# A minibinder for a gamma-butyrobetaine hydroxylase-like domain

The target was a protein from Hyphomicrobiales that contains a gamma-butyrobetaine hydroxylase-like N-terminal domain. The chain used here may represent only one domain of it.

Target sequence: MTAPKELRVSKDRKLLTVTFPGHQPFELPAELLRVASPSAEVQGHSPEQRVTVPGKRDVAILKIEPVGNYAVRITFDDFHDTGIFTWNYLHTLGHEKDARWNAYLAELDEKGLSRDR

Starting binder, 65 residues: MIETEKYVFELYEDENGNIMMMVADKKDGAVLVALNYEFFDKSLSKEEKIKAGIEKAIKILKELE

The site centred on a strand near the target's N-terminus, from Lys5 to Val9, and on a neighbouring surface that included Ile64, Pro66 and Trp87. The binder's third strand paired with the target strand, using backbone hydrogen bonds from binder Leu32, Ala34 and Asn36 to target Val9, Leu7 and Lys5, respectively. Binder Met22 lay against target Ile64 and Pro66, and the binder's C-terminal region met target Arg8.

Nothing was measured in the laboratory: all structures and outcomes came from computation. Each candidate was made from, and compared with, the best design so far, called the baseline.

1. Leu64Pro altered the binder's C-terminal tail, where the leucine had rested against target Arg8. Predicted affinity rose, and the candidate became the baseline. Pro64 made no persistent contact with the target, but its neighbours gained some: binder Ile60 formed a backbone hydrogen bond to target Arg8, while binder Glu65 lay against target Ser10 and hydrogen-bonded to the backbone of Lys11. Proline restricts backbone rotation, so it may have helped by directing the tail along the target.

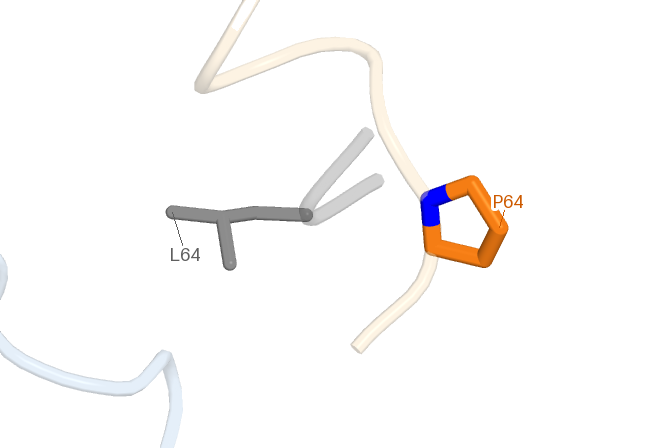
Leu64Pro, with the old binder overlaid on the new pose, shows the old side chain in gray and the new in orange; target residues, blue in these close-ups, are too distant to appear here. Only one of the repeated predictions is pictured each time, with dashes for its possible hydrogen bonds; the text follows the consensus of the predictions, so the two can differ.

2. Gly29Pro and Leu32Phe were introduced together. Gly29 sat in a binder loop without lasting target contact, and Leu32 paired its backbone with target Val9. The candidate was predicted to bind much more weakly and was set aside. No reliable pose emerged, and this result alone could not apportion the loss between the substitutions.

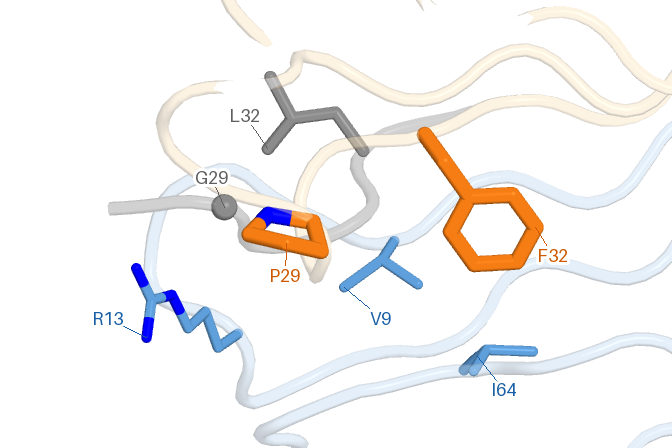
Gly29Pro and Leu32Phe are shown with target Val9, Arg13 and Ile64.

3. Gly29Pro was next tested alone, in the loop leading into the binder's third strand, where the glycine had no regular partner on the target. The modelled interface deteriorated sharply, again without a dependable pose, so this substitution was sufficient for a large loss. Glycine can adopt backbone angles forbidden to proline, and the turn may have needed them to position the strand.

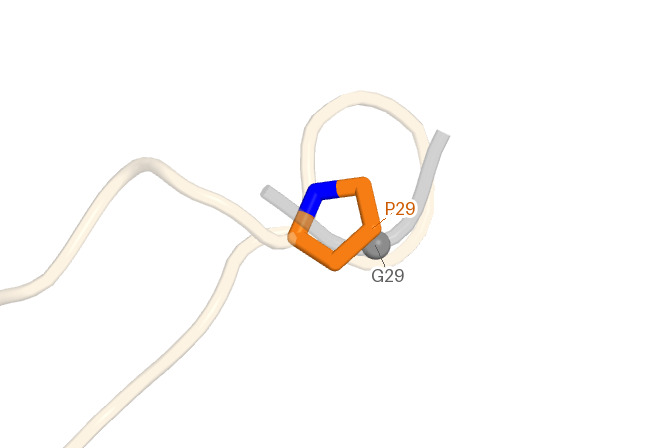
Gly29Pro is shown with no target residue near enough to be drawn.

4. Phe39Gln replaced an aromatic residue, in the loop after the binder's third strand, that had leaned on target Lys5. The predicted effect was negative, and Phe39 stayed. The binder could not be placed with confidence. A ring offers a broad face to the hydrocarbon part of a lysine side chain, and flexible, polar glutamine was probably a poor substitute.

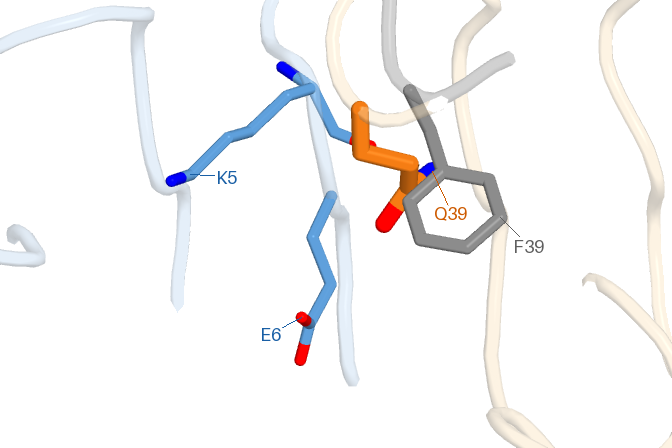
Phe39Gln is shown with target Lys5 and Glu6.

5. Glu63Asp shortened a side chain in the binder's tail that had formed a salt bridge with target Arg8. This candidate was predicted to bind worse and was dropped. Its pose was uncertain. Aspartate preserved the charge but lacked one methylene group, so reduced reach was a plausible cause, as was an altered tail conformation.

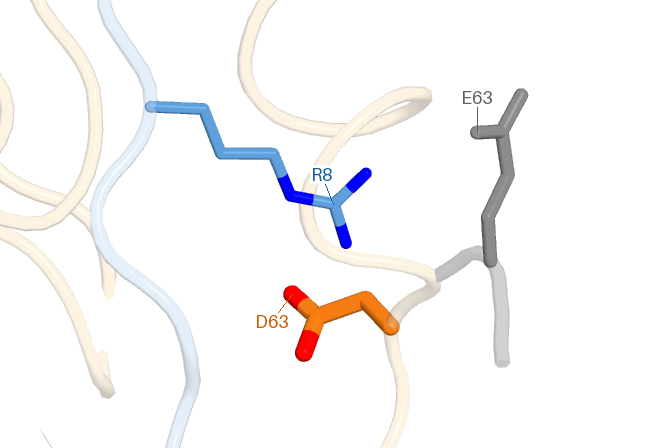
Glu63Asp is shown with target Arg8, the variant overlaid on the earlier design's pose.

6. Glu38Val put a branched, nonpolar side chain in a binder loop, where the glutamate had touched target Thr2, Ala3, Lys5 and Pro21. Predicted affinity fell, and the baseline stood. Val38 held no stable contact, and binder Tyr37 lost its contact with target Ala3. Gains elsewhere, including binder Phe39 against target Pro21, did not compensate. Valine may have been too short or too hydrophobic for this edge of the site.

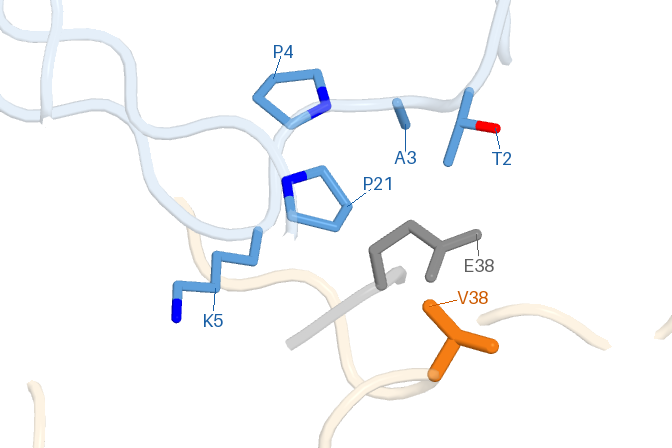
Glu38Val is shown with target Thr2, Ala3, Pro4, Lys5 and Pro21.

7. Leu32Asn and Asn36His changed both ends of the binder's pairing strand. Leu32 had bonded through its backbone to target Val9, while Asn36 had paired with and lain against target Lys5 and hydrogen-bonded to the backbone of Pro4. The combination was predicted to bind more weakly and was not kept. No trustworthy pose was obtained. Asparagine's low strand propensity or histidine's bulk could have disturbed the pairing, but their effects were not separated.

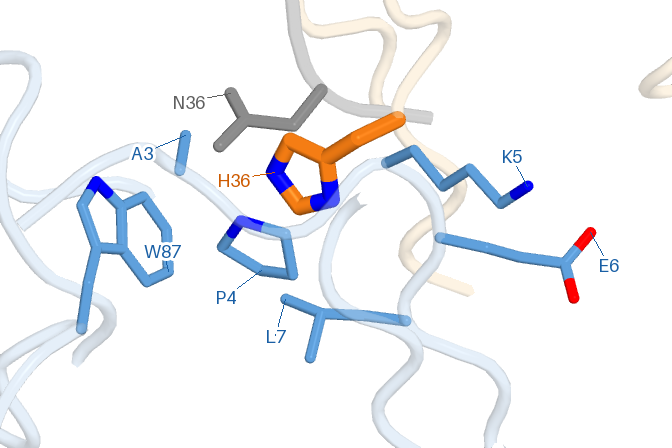
Asn36His is shown with target Ala3, Pro4, Lys5, Glu6, Leu7 and Trp87.

8. Glu38Leu offered a larger hydrocarbon side chain in place of the binder glutamate beside target Thr2, Ala3, Lys5 and Pro21. The modelled interface deteriorated, so Glu38 remained. Leu38 touched only Ala3. Binder Leu32 gained contact with target Arg13, but binder Tyr37 again left Ala3, and binder Asp14 lost its hydrogen bond to target Asn69. Together with the valine result, this suggested that a nonpolar side chain suited the position poorly.

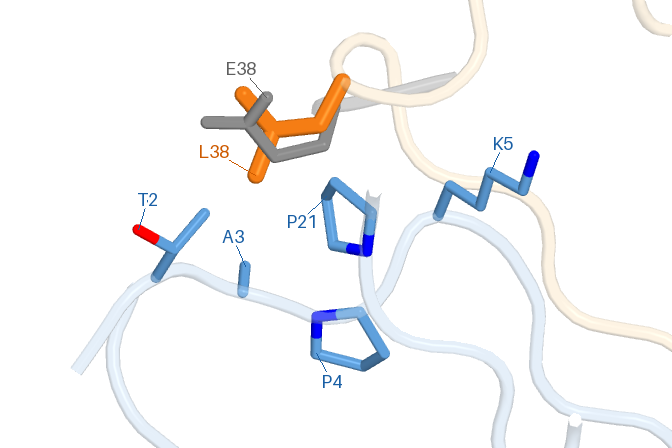
Glu38Leu is shown with target Thr2, Ala3, Pro4, Lys5 and Pro21.

9. Leu35Phe and Asn36Ser altered adjacent residues of the binder's third strand. Leu35 had lain against target Glu6, and Asn36 had engaged target Pro4 and Lys5. Predicted affinity was essentially unchanged, and the baseline was retained. Phe35 still met Glu6, and Ser36 kept the hydrogen bonds to the backbones of Pro4 and Lys5, though not the packing against Lys5. Binder Ile60 lost its contact with Glu6 and its backbone bond to Arg8. The pair was probably tolerated because strand pairing survived, although opposing effects could have cancelled.

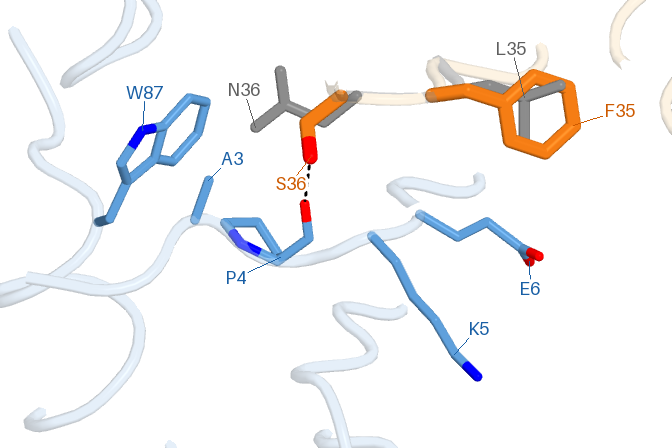
Leu35Phe and Asn36Ser are shown with target Ala3, Pro4, Lys5, Glu6 and Trp87.

10. Tyr12Phe removed the hydroxyl from a ring in the binder's first strand that rested on target Pro66. The predicted effect was negative, and the tyrosine was kept. Phe12 still touched Pro66. Binder Asp14 exchanged its hydrogen bond to target Asn69 for simple packing, binder Tyr37 and Glu38 lost target Ala3, and binder Phe39 gained target Pro21. The hydroxyl had no identified partner on the target, so the contacts did not directly explain its value.

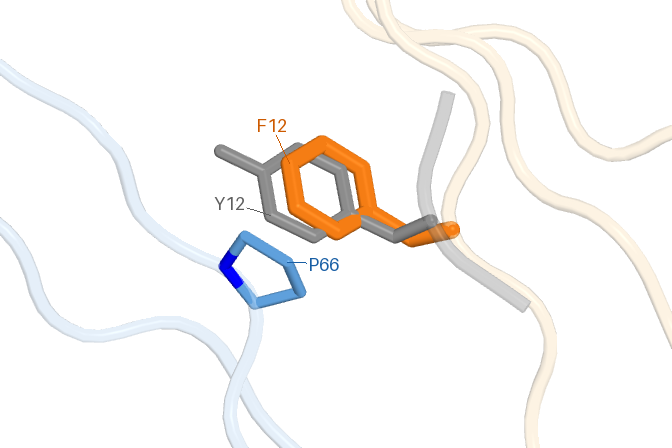
Tyr12Phe is shown with target Pro66.

11. Met22Phe and Val31Pro were combined. Met22, in the binder's second strand, had touched target Glu65 and Pro66 in the baseline, while Val31, just before the third strand, had touched target Ile64. The candidate was predicted to bind more tightly, and both substitutions were carried forward. Phe22 lay against target Pro66 and Val72, and Pro31 nestled among Val9, Leu62, Lys63 and Ile64. Farther away, binder Phe39 gained target Pro21, while binder Glu38 withdrew from Ala3 and Lys5. The two rings probably covered this largely hydrophobic surface more fully, but neither could be credited alone.

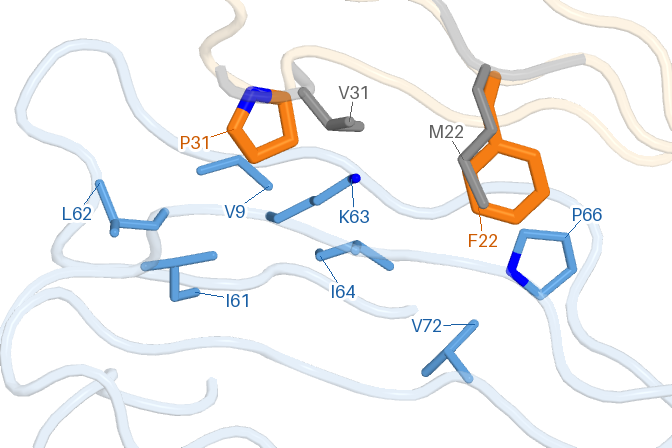
Met22Phe and Val31Pro are shown with target Val9, Ile61, Leu62, Lys63, Ile64, Pro66 and Val72.

12. Phe39Tyr added a hydroxyl to the binder ring lying against target Lys5 and Pro21. The modelled interface improved, making this candidate the baseline. Tyr39 preserved both contacts, reached target Pro4 and hydrogen-bonded to the backbone of Ala3. Tyrosine apparently supplied the ring surface that glutamine had lacked, together with a polar group well placed for the target's backbone.

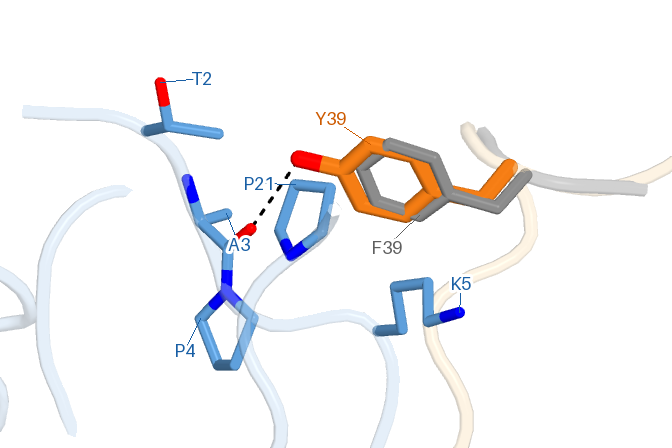
Phe39Tyr is shown with target Thr2, Ala3, Pro4, Lys5 and Pro21.

13. Leu32Phe was tried alone, enlarging the binder residue whose backbone paired with target Val9. Predicted affinity fell steeply, and the substitution was rejected. Phe32 kept the backbone bond and packed against target Val9 and Ile64, and new salt bridges joined binder Lys56 to target Glu6 and binder Glu63 to target Arg8. However, binder Pro31 lost Val9 and Leu62, and binder Tyr39 lost its hydrogen bond to Ala3. The bulky ring may have displaced its neighbour, a cost the new contacts did not offset.

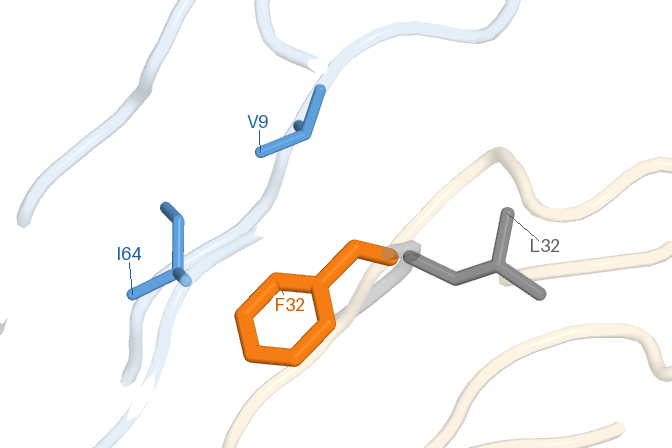
Leu32Phe is shown with target Val9 and Ile64.

14. Pro64Leu restored the original residue in the binder's tail, where the proline had no enduring target contact. The candidate was predicted to bind far worse, and Pro64 stayed. Leu64 only grazed target Val9, and binder Glu65 lost its contact with target Lys11. This agreed with the first candidate and supported the inference that proline acted by shaping the tail.

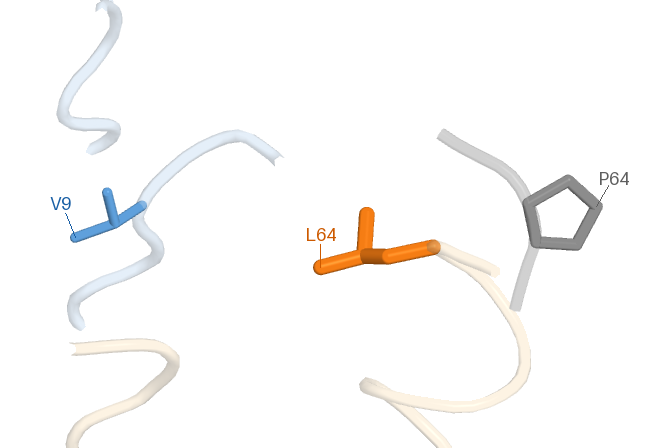
Pro64Leu is shown with target Val9, the old binder overlaid on the new pose.

15. Glu38Gln exchanged an acid for an amide of similar size at a binder loop position that by then had no consistent target contact. The predicted effect was positive, and Gln38 entered the baseline. The glutamine made no lasting contact either, leaving the gain unexplained by the contacts. Unlike valine and leucine, it removed the charge while staying polar, which may have mattered, although those residues had been tested on an earlier baseline.

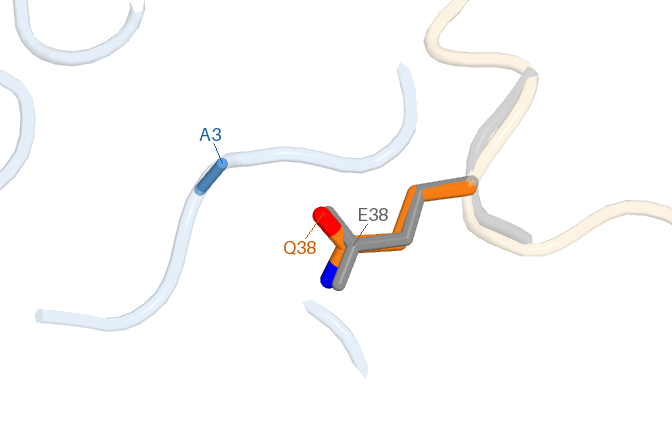
Glu38Gln is shown with target Ala3.

16. Phe22Ala removed the ring in the binder's second strand that now covered target Ile64, Pro66 and Val72. The modelled interface deteriorated greatly, and Phe22 was retained. Ala22 scarcely reached Pro66. Binder Met20 gained target Pro66 but lost Leu7, and binder Pro31 lost Ile64. A methyl group probably left this hydrophobic patch underfilled and the surrounding side chains poorly supported.

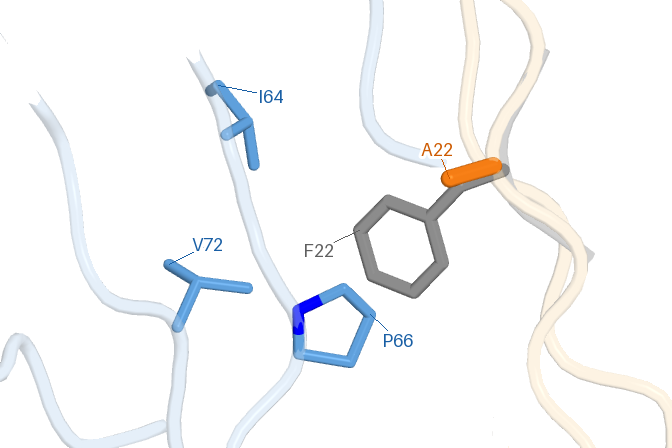
Phe22Ala is shown with target Ile64, Pro66 and Val72.

17. Val33Thr replaced a methyl group with a hydroxyl in the binder's third strand, where the valine had only brushed target Glu6, Leu7 and Arg8. The candidate was predicted to bind more weakly and was discarded. Thr33 hydrogen-bonded to the backbone of target Leu7, but binder Pro31 lost contact with target Ile64. The new bond may not have repaid the cost of removing water from a hydroxyl beside the paired strands.

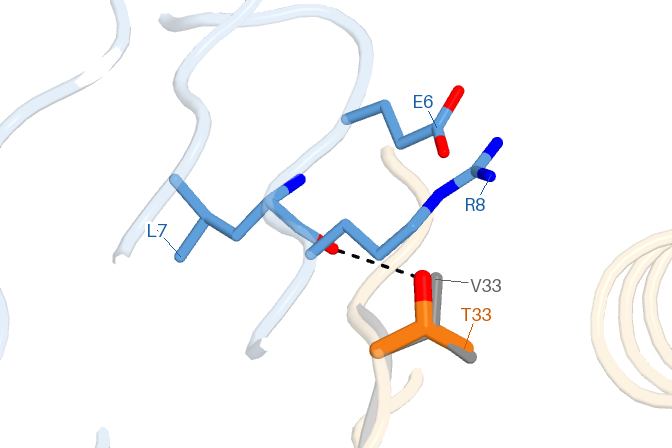
Val33Thr is shown with target Glu6, Leu7 and Arg8.

18. Leu32Phe was applied to the baseline containing Gln38, in which the leucine still paired with target Val9. Predicted affinity fell by a wide margin, and Leu32 remained. The backbone bond survived, and binder Asp28 gained a salt bridge with target Arg13. Yet binder Pro31 once more lost Val9 and Leu62, and binder Met20 lost target Leu7. The repeated loss at Pro31 strengthened the inference that phenylalanine crowded this corner.

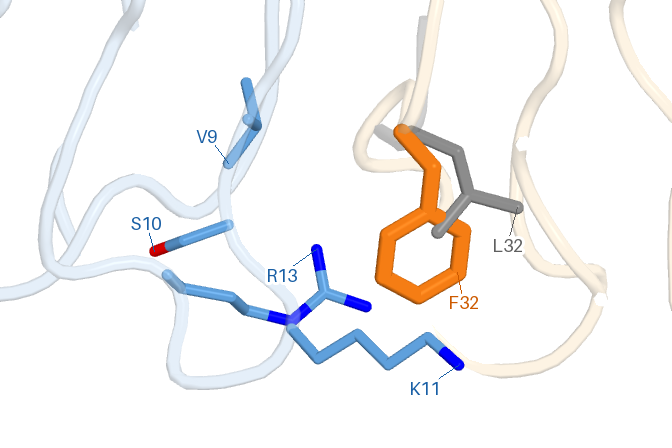
Leu32Phe is shown with target Val9, Ser10, Lys11 and Arg13.

The best design was candidate 15, which carried Met22Phe, Val31Pro, Glu38Gln, Phe39Tyr and Leu64Pro. It was predicted to bind much more tightly than the starting binder, and its interface was modelled with confidence.

Final binder: MIETEKYVFELYEDENGNIMMFVADKKDGAPLVALNYQYFDKSLSKEEKIKAGIEKAIKILKEPE

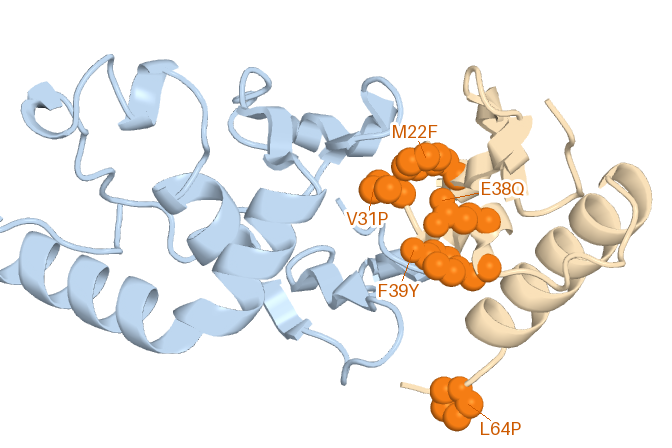
The final complex is shown with the target in pale blue, the binder in pale orange and the side chains that differ from the start as orange spheres.

The predictions favored a binder that paired its backbone at positions 32, 34 and 36 with target Val9, Leu7 and Lys5, and supported that pairing with close-fitting side chains. A large hydrophobic residue, Phe22, suited the patch formed by target Ile64, Pro66 and Val72, in company with compact Pro31 between target Val9 and Ile64. Binder Met20 covered target Leu7 and Trp87, while binder Tyr12 and Asp14 met target Pro66 and Asn69. Near the target's N-terminus, tyrosine was preferred at binder position 39, where it offered both a ring and a hydrogen bond, and neutral, polar glutamine was preferred at 38. Away from direct contact, the models favored flexible glycine at 29 and rigid proline at 64, with binder Ile60 and Glu65 meeting target Arg8 and Lys11.

In the binder, the predictions disfavored proline at 29, phenylalanine at 32, alanine at 22 and a return to leucine at 64 most strongly. They also weighed against valine or leucine at 38, threonine at 33, phenylalanine at 12, glutamine at 39 and aspartate at 63. An added hydrogen bond or salt bridge did not ensure a predicted gain, particularly when the packing around binder Pro31 was disturbed.